Editing a nanobody against a DUF3168 domain-containing protein

The target, a DUF3168 domain-containing protein from Pseudomonadota: MTNASFALQSAVFAALCADETMQSLVGVPPRLYDAVPPNPVFPYAVLGDGSETNAGTATEESSEHILTLTAWSQNGGHAESKSIADAIRFRLNNATLSLDGHALVDLRFVDCDYARQTDGETYSAKLRFRAVTEPI

The starting nanobody binder, numbered sequentially along its chain: QVQLQESGGGLVQAGGSLRLSCAASGSIKGLIYVGWYRQAPGKQRELVAHSVDPDNTKYADSVKGRFTISRDNAKNTVYLQMNSLKPEDTAVYYCNALVGGPDYSFKFYWGQGTQVTVSS

Co-folded model of the target and the binder:
């Protein structure tokens, strides 16, 4: 049985990789990373830290996940990182995704933090999602 | 190390068919995203077809109805069936995949490319 967090991460990456809006913003194939390569081409998005917490009952197994994604941009302001964040939110919020060995019960956007980095040229949007999964 | 290797290219007359294969080798937990891209001389590389599962498969408008992407997960192999070929389909065809490794990593890999030439 595939780990629930890995199954969720895999399905999220697959959905974003196939999304036309993501491709228009971060390339074809989309620059979506687990580990950012050296000297990355901007813009790109990366999987951030997350968590998985037991949300089961005495009769049903369930997990609650926090998943983060960060968009990175160097295009003269917040507009590009916000556009990428909107594309990610649009594709994932309330999405139906196929997870190997698990059912995705719920996937909800939680929040997004926008920031300009200390170099004055790099902009970020950090999205947080909450998901609930159950084993099949 | 994971490697992708295309095969099946060659010279074919207009109206003909070819089947491209892309074999993934190495330690692989699965192919999460698969795609075929092509690049003609003097042009930018373009998407031909990509897929995450049978319900999420998309084709470039120029090949829709003529090309079919498929995969055999047991063999970690991706296919592109190309029918009703036209001279404008002439290009180097590249396989691309997002691969899940045994360490739970996700990485994109590209193949080396295979030449397809369609003559009039």
């Amino acid at each position: 049985m595939t780990n629930a967090s890995f199954a969720l991460q895999s399905a999220v990456f697959a959905a974003l990789c196939a999304d036309e809006t993501m491709q228009s913003l971060v390339g074809v194939p989309p620059r979506l990373y687990d580990a950012v390569p050296p000297n990355p081409v901007f813009p790109y998005a990366v999987l951030g830290d997350g968590s998985e917490t037991n949300a089961g009952t005495a009769t049903e197994e369930s997990s609650e996940h926090i998943l983060t994604l960060t968009a990175w941009s160097q295009n003269g302001g917040h507009a590009e990182s916000k556009s990428i964040a909107d594309a990610i939110r649009f594709r994932l919020n309330n999405a139906t995704l196929s997870l190997d060995g698990h059912a995705l019960v719920d996937l909800r956007f939680v929040d997004c933090d926008y920031a300009r980095q200390t170099d004055g040229e790099t902009y970020s949007a950090k999205l947080r999602f909450r998901a609930v999964t159950e084993p099949i | 190390q994971v490697q992708l290797q295309e095969s099946g290219g060659g010279l074919v007359q207009a109206g003909g068919s070819l089947r491209l294969s892309c074999a993934a080798s190495g330690s692989i937990k699965g192919l999460i995203y698969v795609g075929w891209y092509r690049q003609a001389p003097g042009k930018q590389r373009e998407l031909v077809a990509h897929s995450v599962d049978p319900d999420n498969t998309k084709y470039a408008d120029s090949v829709k109805g003529r090309f079919t992407i498929s995969r055999d997960n047991a063999k970690n192999t991706v296919y592109l069936q190309m029918n009703s070929l036209k001279p404008e389909d002439t290009a180097v065809y590249y396989c691309n995949a997002l691969v899940g490794g045994p360490d739970y990593s996700f990485k994109f890999y590209w193949g080396q490319g295979t030449q397809v030439t369609v003559s009039s």

All structures and binding effects here are inferred by computation rather than observed.

Is the N96R variant worse at binding than the current lead, our starting design? Result: Yes, it is predicted to be far worse. The binder's Asn96, in CDR3, only grazes target Pro29. Arginine packs against that proline, and binder Tyr104 gains target Asn3. These added contacts do not explain the loss.

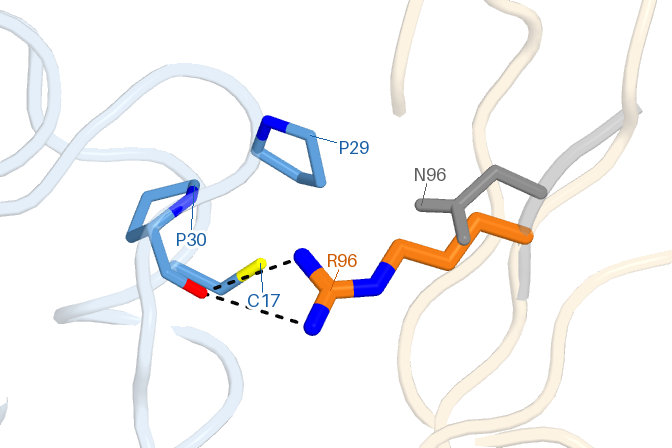
N96R near target Cys17, Pro29 and Pro30, with the old side chain gray, the new one orange and target residues blue. The close-ups each come from a single predicted structure, whose polar contacts are dashed; a bond that most other predictions lack is treated as absent in the text.

What would you expect from F106T? Result: Expect weaker binding. In CDR3, Phe106 lies against the target's Phe6, Gln9, Ser10, Phe13 and Asp34. Threonine hydrogen-bonds to Gln9 but otherwise keeps only Phe13. Binder His50 also loses its hydrogen bond to target Gln23, and binder Lys58 its salt bridge to target Glu20. A small polar group probably cannot replace the ring's broad coverage.

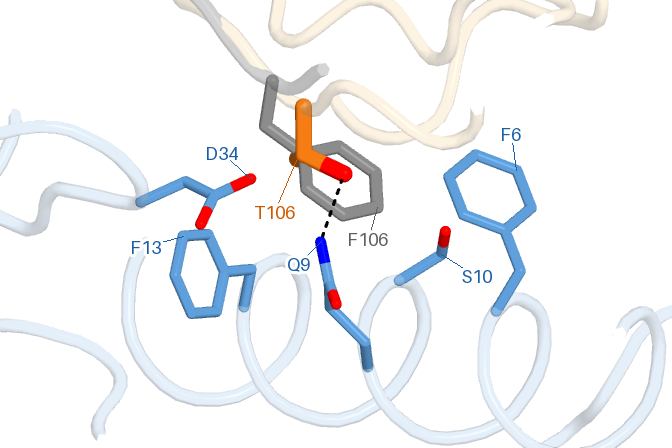
F106T with target Phe6, Gln9, Ser10, Phe13 and Asp34.

Suppose a colleague thinks Y33L+L98I binds more poorly than the current lead. Would you agree? Result: The prediction agrees, by a wide margin. In the lead, CDR1's Tyr33 rests on target Cys17 and CDR3's Leu98 on target Phe13. The variant has no reliable pose, and we cannot tell whether the lost ring, the altered branching or both are responsible.

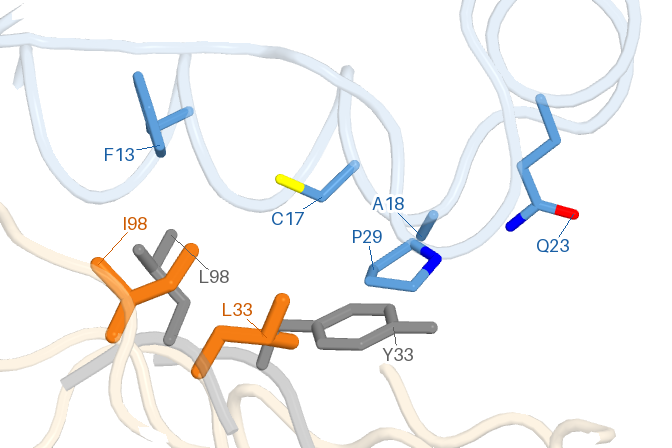
Y33L+L98I near target Phe13, Cys17, Ala18, Gln23 and Pro29.

Does V52L make the binder less effective? Result: Yes, much less effective in the prediction. Val52, in CDR2, sits against Ala14 on a target helix. Leucine is also hydrophobic, yet the complex can no longer be modelled with confidence. Valine's compact shape may matter here.

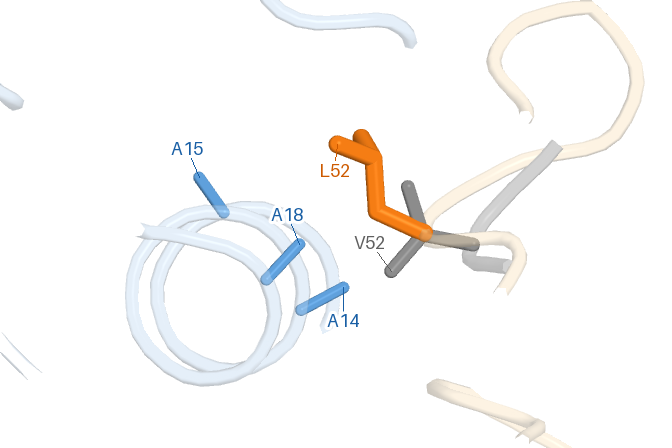
V52L beside target Ala14, Ala15 and Ala18.

Does L98F weaken binding? Result: No, predicted binding looks about the same. Phenylalanine keeps this CDR3 position's contact with target Phe13 and extends to target Cys17. The hydrophobic patch seems to accept a ring without rewarding it, so the lead retains leucine.

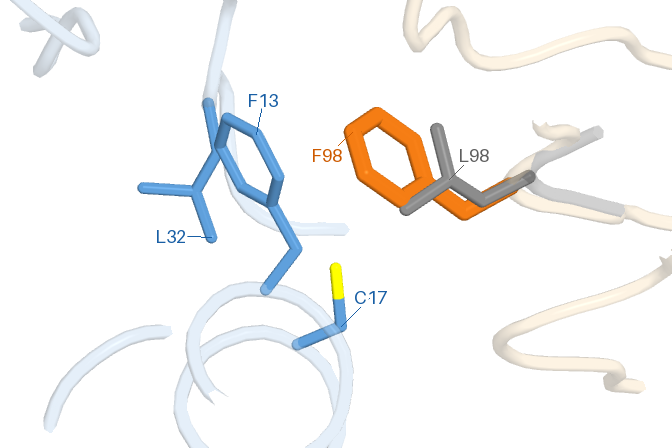
L98F with target Phe13, Cys17 and Leu32.

Is the N96W variant a poorer binder than the current lead? Result: Yes, it is predicted to be poorer. Tryptophan packs on target Pro29, which asparagine only brushed. The binder's Tyr33 gains a hydrogen bond to the target's Cys17 backbone, its Leu47 meets Val28, and its Tyr104 meets Asn3. However, its His50 and Lys58 lose their polar links, and its Phe106 leaves target Asp34. Since arginine also fares badly, bulk at position 96 may unsettle the surrounding fit.

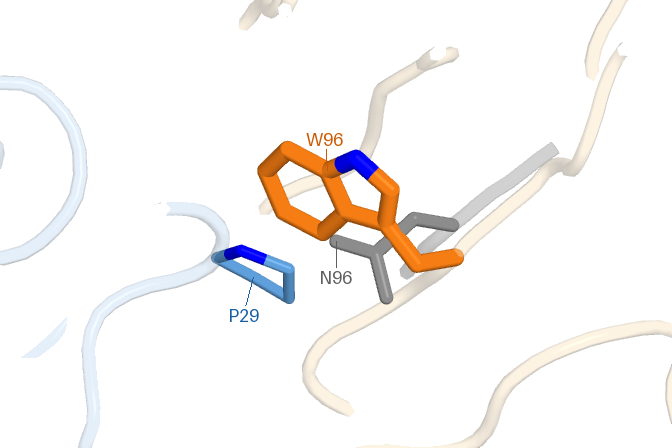
N96W beside target Pro29.

What should we expect from Y33G+F106W? Result: Expect much weaker binding. No dependable pose emerges. Glycine removes the CDR1 ring that lay on target Cys17, while tryptophan enlarges the CDR3 ring beside target Phe6 and Phe13. Either edit could be disruptive, and this variant cannot separate them.

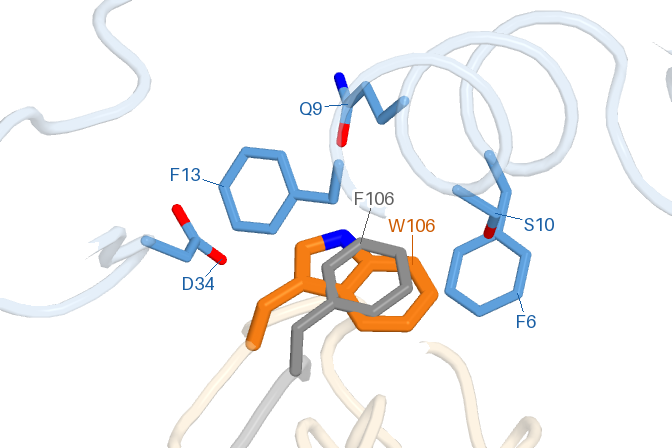
F106W with target Phe6, Gln9, Ser10, Phe13 and Asp34.

A colleague suspects that L98W binds less well than the current lead. Is that so? Result: Yes, far less well, according to the prediction. Leu98 packs on target Phe13, but with tryptophan the binder finds no convincing placement. As phenylalanine is tolerated, the larger indole ring probably exceeds the available room.

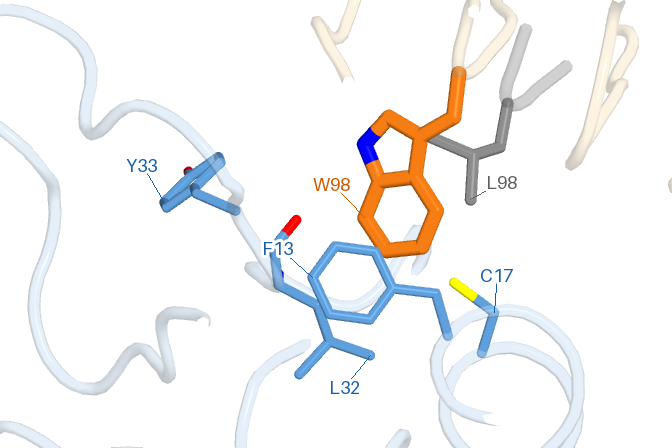
L98W near target Phe13, Cys17, Leu32 and Tyr33.

Does I32T render the binder less effective? Result: Yes, predicted binding falls sharply. Ile32, in CDR1, covers the target's Ser10 and Ala14. Threonine is similarly branched but shorter and polar, and it yields no trustworthy pose. This helix face seems to need hydrophobic cover.

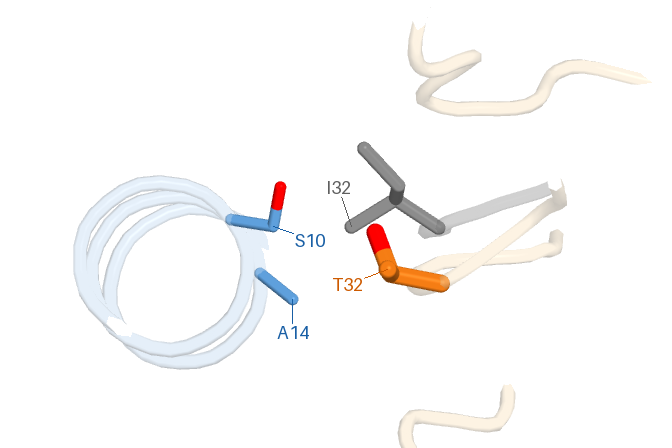
I32T with target Ser10 and Ala14.

Does V52Y weaken binding? Result: Yes, in the prediction it does. Where CDR2's valine meets target Ala14, tyrosine also spans Ala15 and Ala18 and hydrogen-bonds to the target's Arg91. The contacts do not account for the decline. Nor does size alone, because the smaller leucine fares worse still.

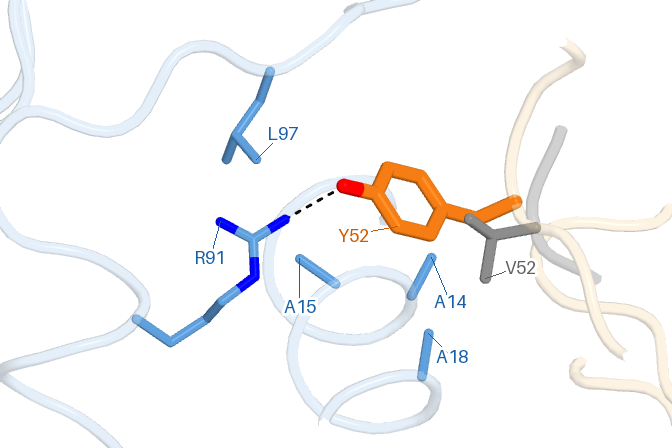
V52Y with target Ala14, Ala15, Ala18, Arg91 and Leu97.

Is the F108L variant worse at binding than the current lead? Result: Yes, it is computed to be far worse. Phe108, in CDR3, lies against target Cys17, and leucine leaves the pose uncertain. Hydrophobicity alone appears insufficient, perhaps because this site needs a broad, flat ring.

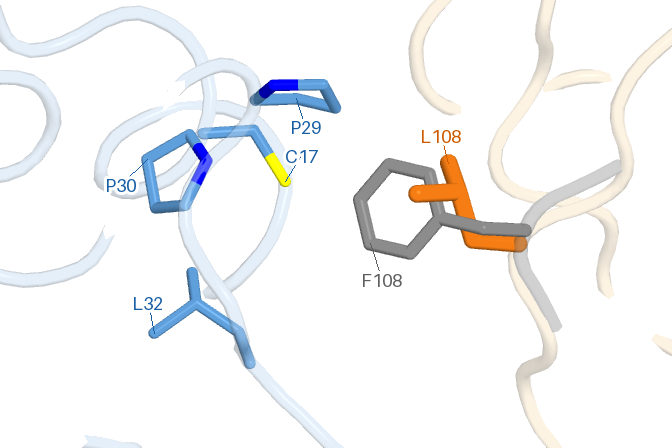
F108L near target Cys17, Pro29, Pro30 and Leu32.

What would you expect if we applied H50A? Result: Expect stronger binding, and this variant becomes the current lead. His50, in CDR2, packs on target Ala18 and hydrogen-bonds to Gln23, whereas alanine merely skims Ala18. The binder's Ile32 gains target Phe6, its Asp53 meets target Ser98, and its framework Arg45 hydrogen-bonds to the target's Val28 backbone. Meanwhile, its Leu98 leaves target Phe13 and its Phe106 leaves target Ser10. The binder may settle differently, but this exchange of contacts offers no clear explanation.

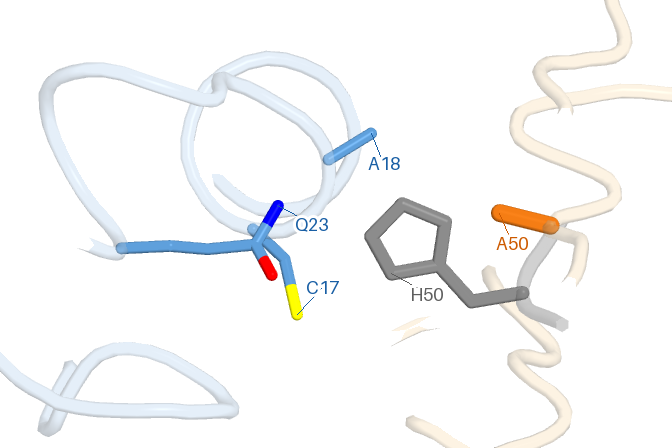
H50A with target Cys17, Ala18 and Gln23.

Would a colleague be justified in thinking that F108W binds more poorly than the current lead? Result: No, it is predicted to bind far more strongly and takes over as the lead. Tryptophan keeps phenylalanine's contact with target Cys17, adds the target's Pro29, Pro30 and Tyr33, and hydrogen-bonds to its Leu32 backbone. Indole offers both a wide face for the prolines and an NH donor, which plausibly explains the gain.

The pose also shifts. Binder Lys29 reaches target Phe6, while binder Ile32 trades Phe6 for target Phe13 and Ala14. The binder's Tyr33 leaves Ala14, and its Arg45 loses the bond to Val28.

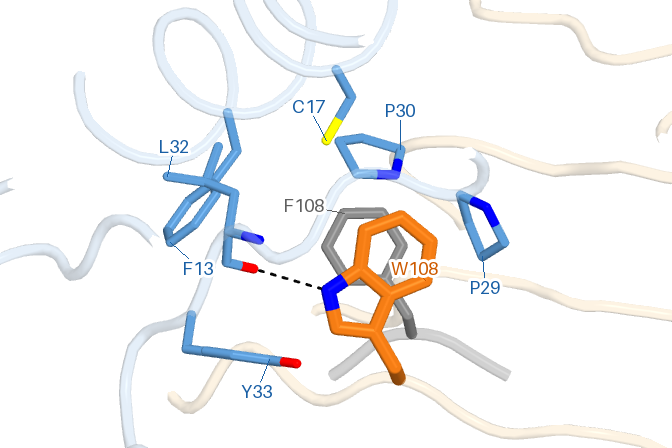
F108W with target Phe13, Cys17, Pro29, Pro30, Leu32 and Tyr33.

Does G100A make the binder less effective? Result: Yes, predicted binding is weaker, so glycine stays. In CDR3, Gly100 hardly reaches target Phe6. Alanine packs against it, but binder Lys29 loses Phe6 and binder Tyr104 loses target Asn3. The added methyl may displace those neighbours or restrict the loop's shape.

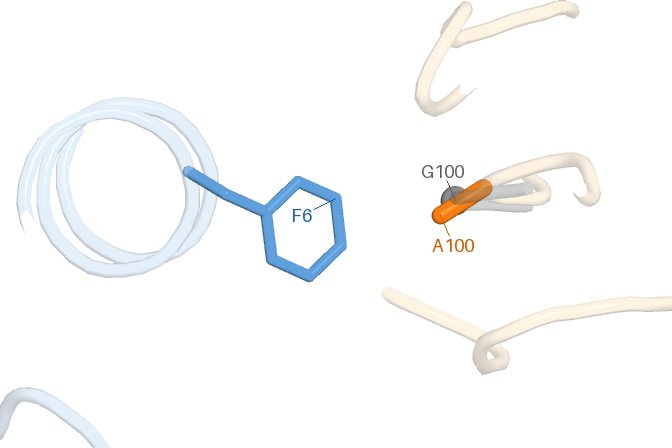
G100A beside target Phe6.

Does A50H+Y104R weaken binding? Result: No, it is predicted to strengthen it, and both edits enter the lead. In CDR2, Ala50 has no persistent target contact, and the restored histidine lightly touches target Gln23 and Val28. In CDR3, Arg104 packs on target Asn3 and Phe6 as tyrosine did, which suits its long chain and flat tip.

Binder Tyr33 gives up target Ala18 and a hydrogen bond to Gln23 for target Pro29 and Pro30. Binder Val52 gains Ala18, and binder Lys58 loses its own bond to Gln23. Neither edit can be credited alone.

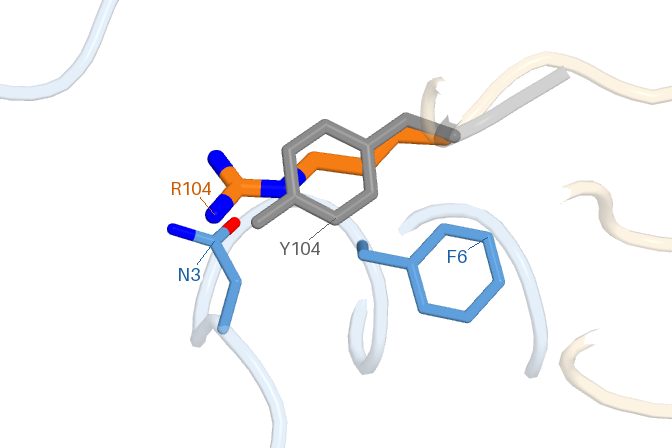
Y104R with target Asn3 and Phe6.

Is the F106K+W108V variant worse at binding than the current lead? Result: Yes, it is predicted to be far worse and is not kept. No credible pose remains once both CDR3 rings are gone. Phe106 covered the target's Phe6 and Phe13 region, and Trp108 bridged target Cys17 and the proline loop. Charged lysine and small valine probably replace these surfaces poorly, though their effects cannot be separated.

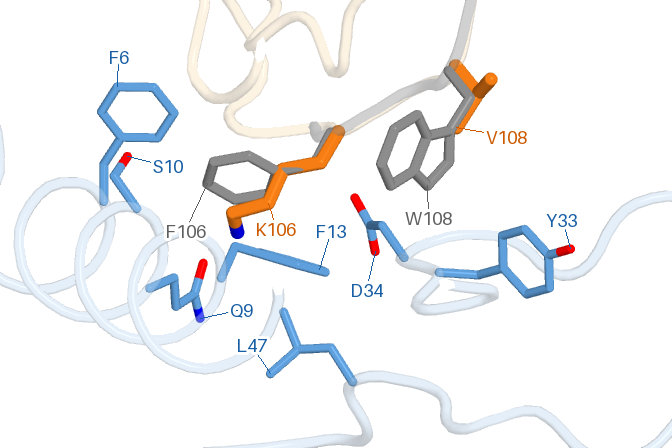
F106K+W108V laid onto the earlier design's pose, with target Phe6, Gln9, Ser10, Phe13, Tyr33 and Asp34.

The best design overall carries Y104R+F108W, with position 50 back at histidine. It has a confidently modelled interface and is predicted to bind far better than the start.

Its sequence: QVQLQESGGGLVQAGGSLRLSCAASGSIKGLIYVGWYRQAPGKQRELVAHSVDPDNTKYADSVKGRFTISRDNAKNTVYLQMNSLKPEDTAVYYCNALVGGPDRSFKWYWGQGTQVTVSS

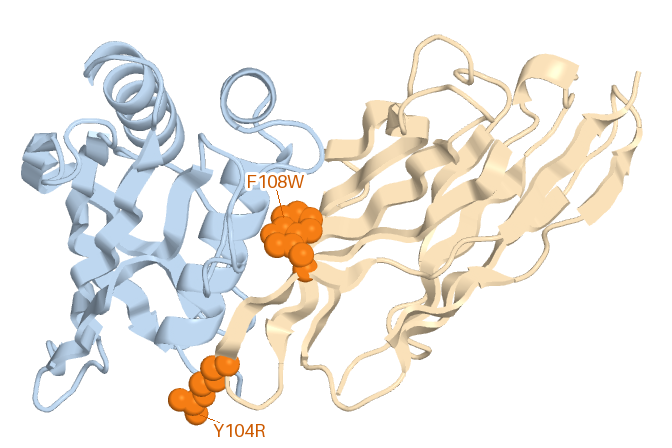
The final complex, with the target pale blue, the binder pale orange and side chains that differ from the start as orange spheres.

What, then, does this target want? The predictions favor hydrophobic cover across its helix from Phe6 to Ala18 and its loop from Val28 to Asp34. In the binder's CDR3, they favor phenylalanine at 106 over target Phe6 and Phe13, with a backbone hydrogen bond to Asp34. At 108 they favor tryptophan, joining the target's helix to its loop. Leucine or phenylalanine suits binder position 98, while isoleucine at 32 and valine at 52 suit target Ala14.

Around this core, the preferred design keeps binder Tyr33, Tyr37 and Trp110 against target Pro29, and binder Lys58 paired with target Glu20. Its Arg104 has support only alongside His50.

In the binder, the predictions argue against threonine at 32 or 106, leucine at 108, tryptophan at 98, and the larger replacements tried for Val52, Asn96 and Gly100. Added contacts alone do not ensure better predicted binding.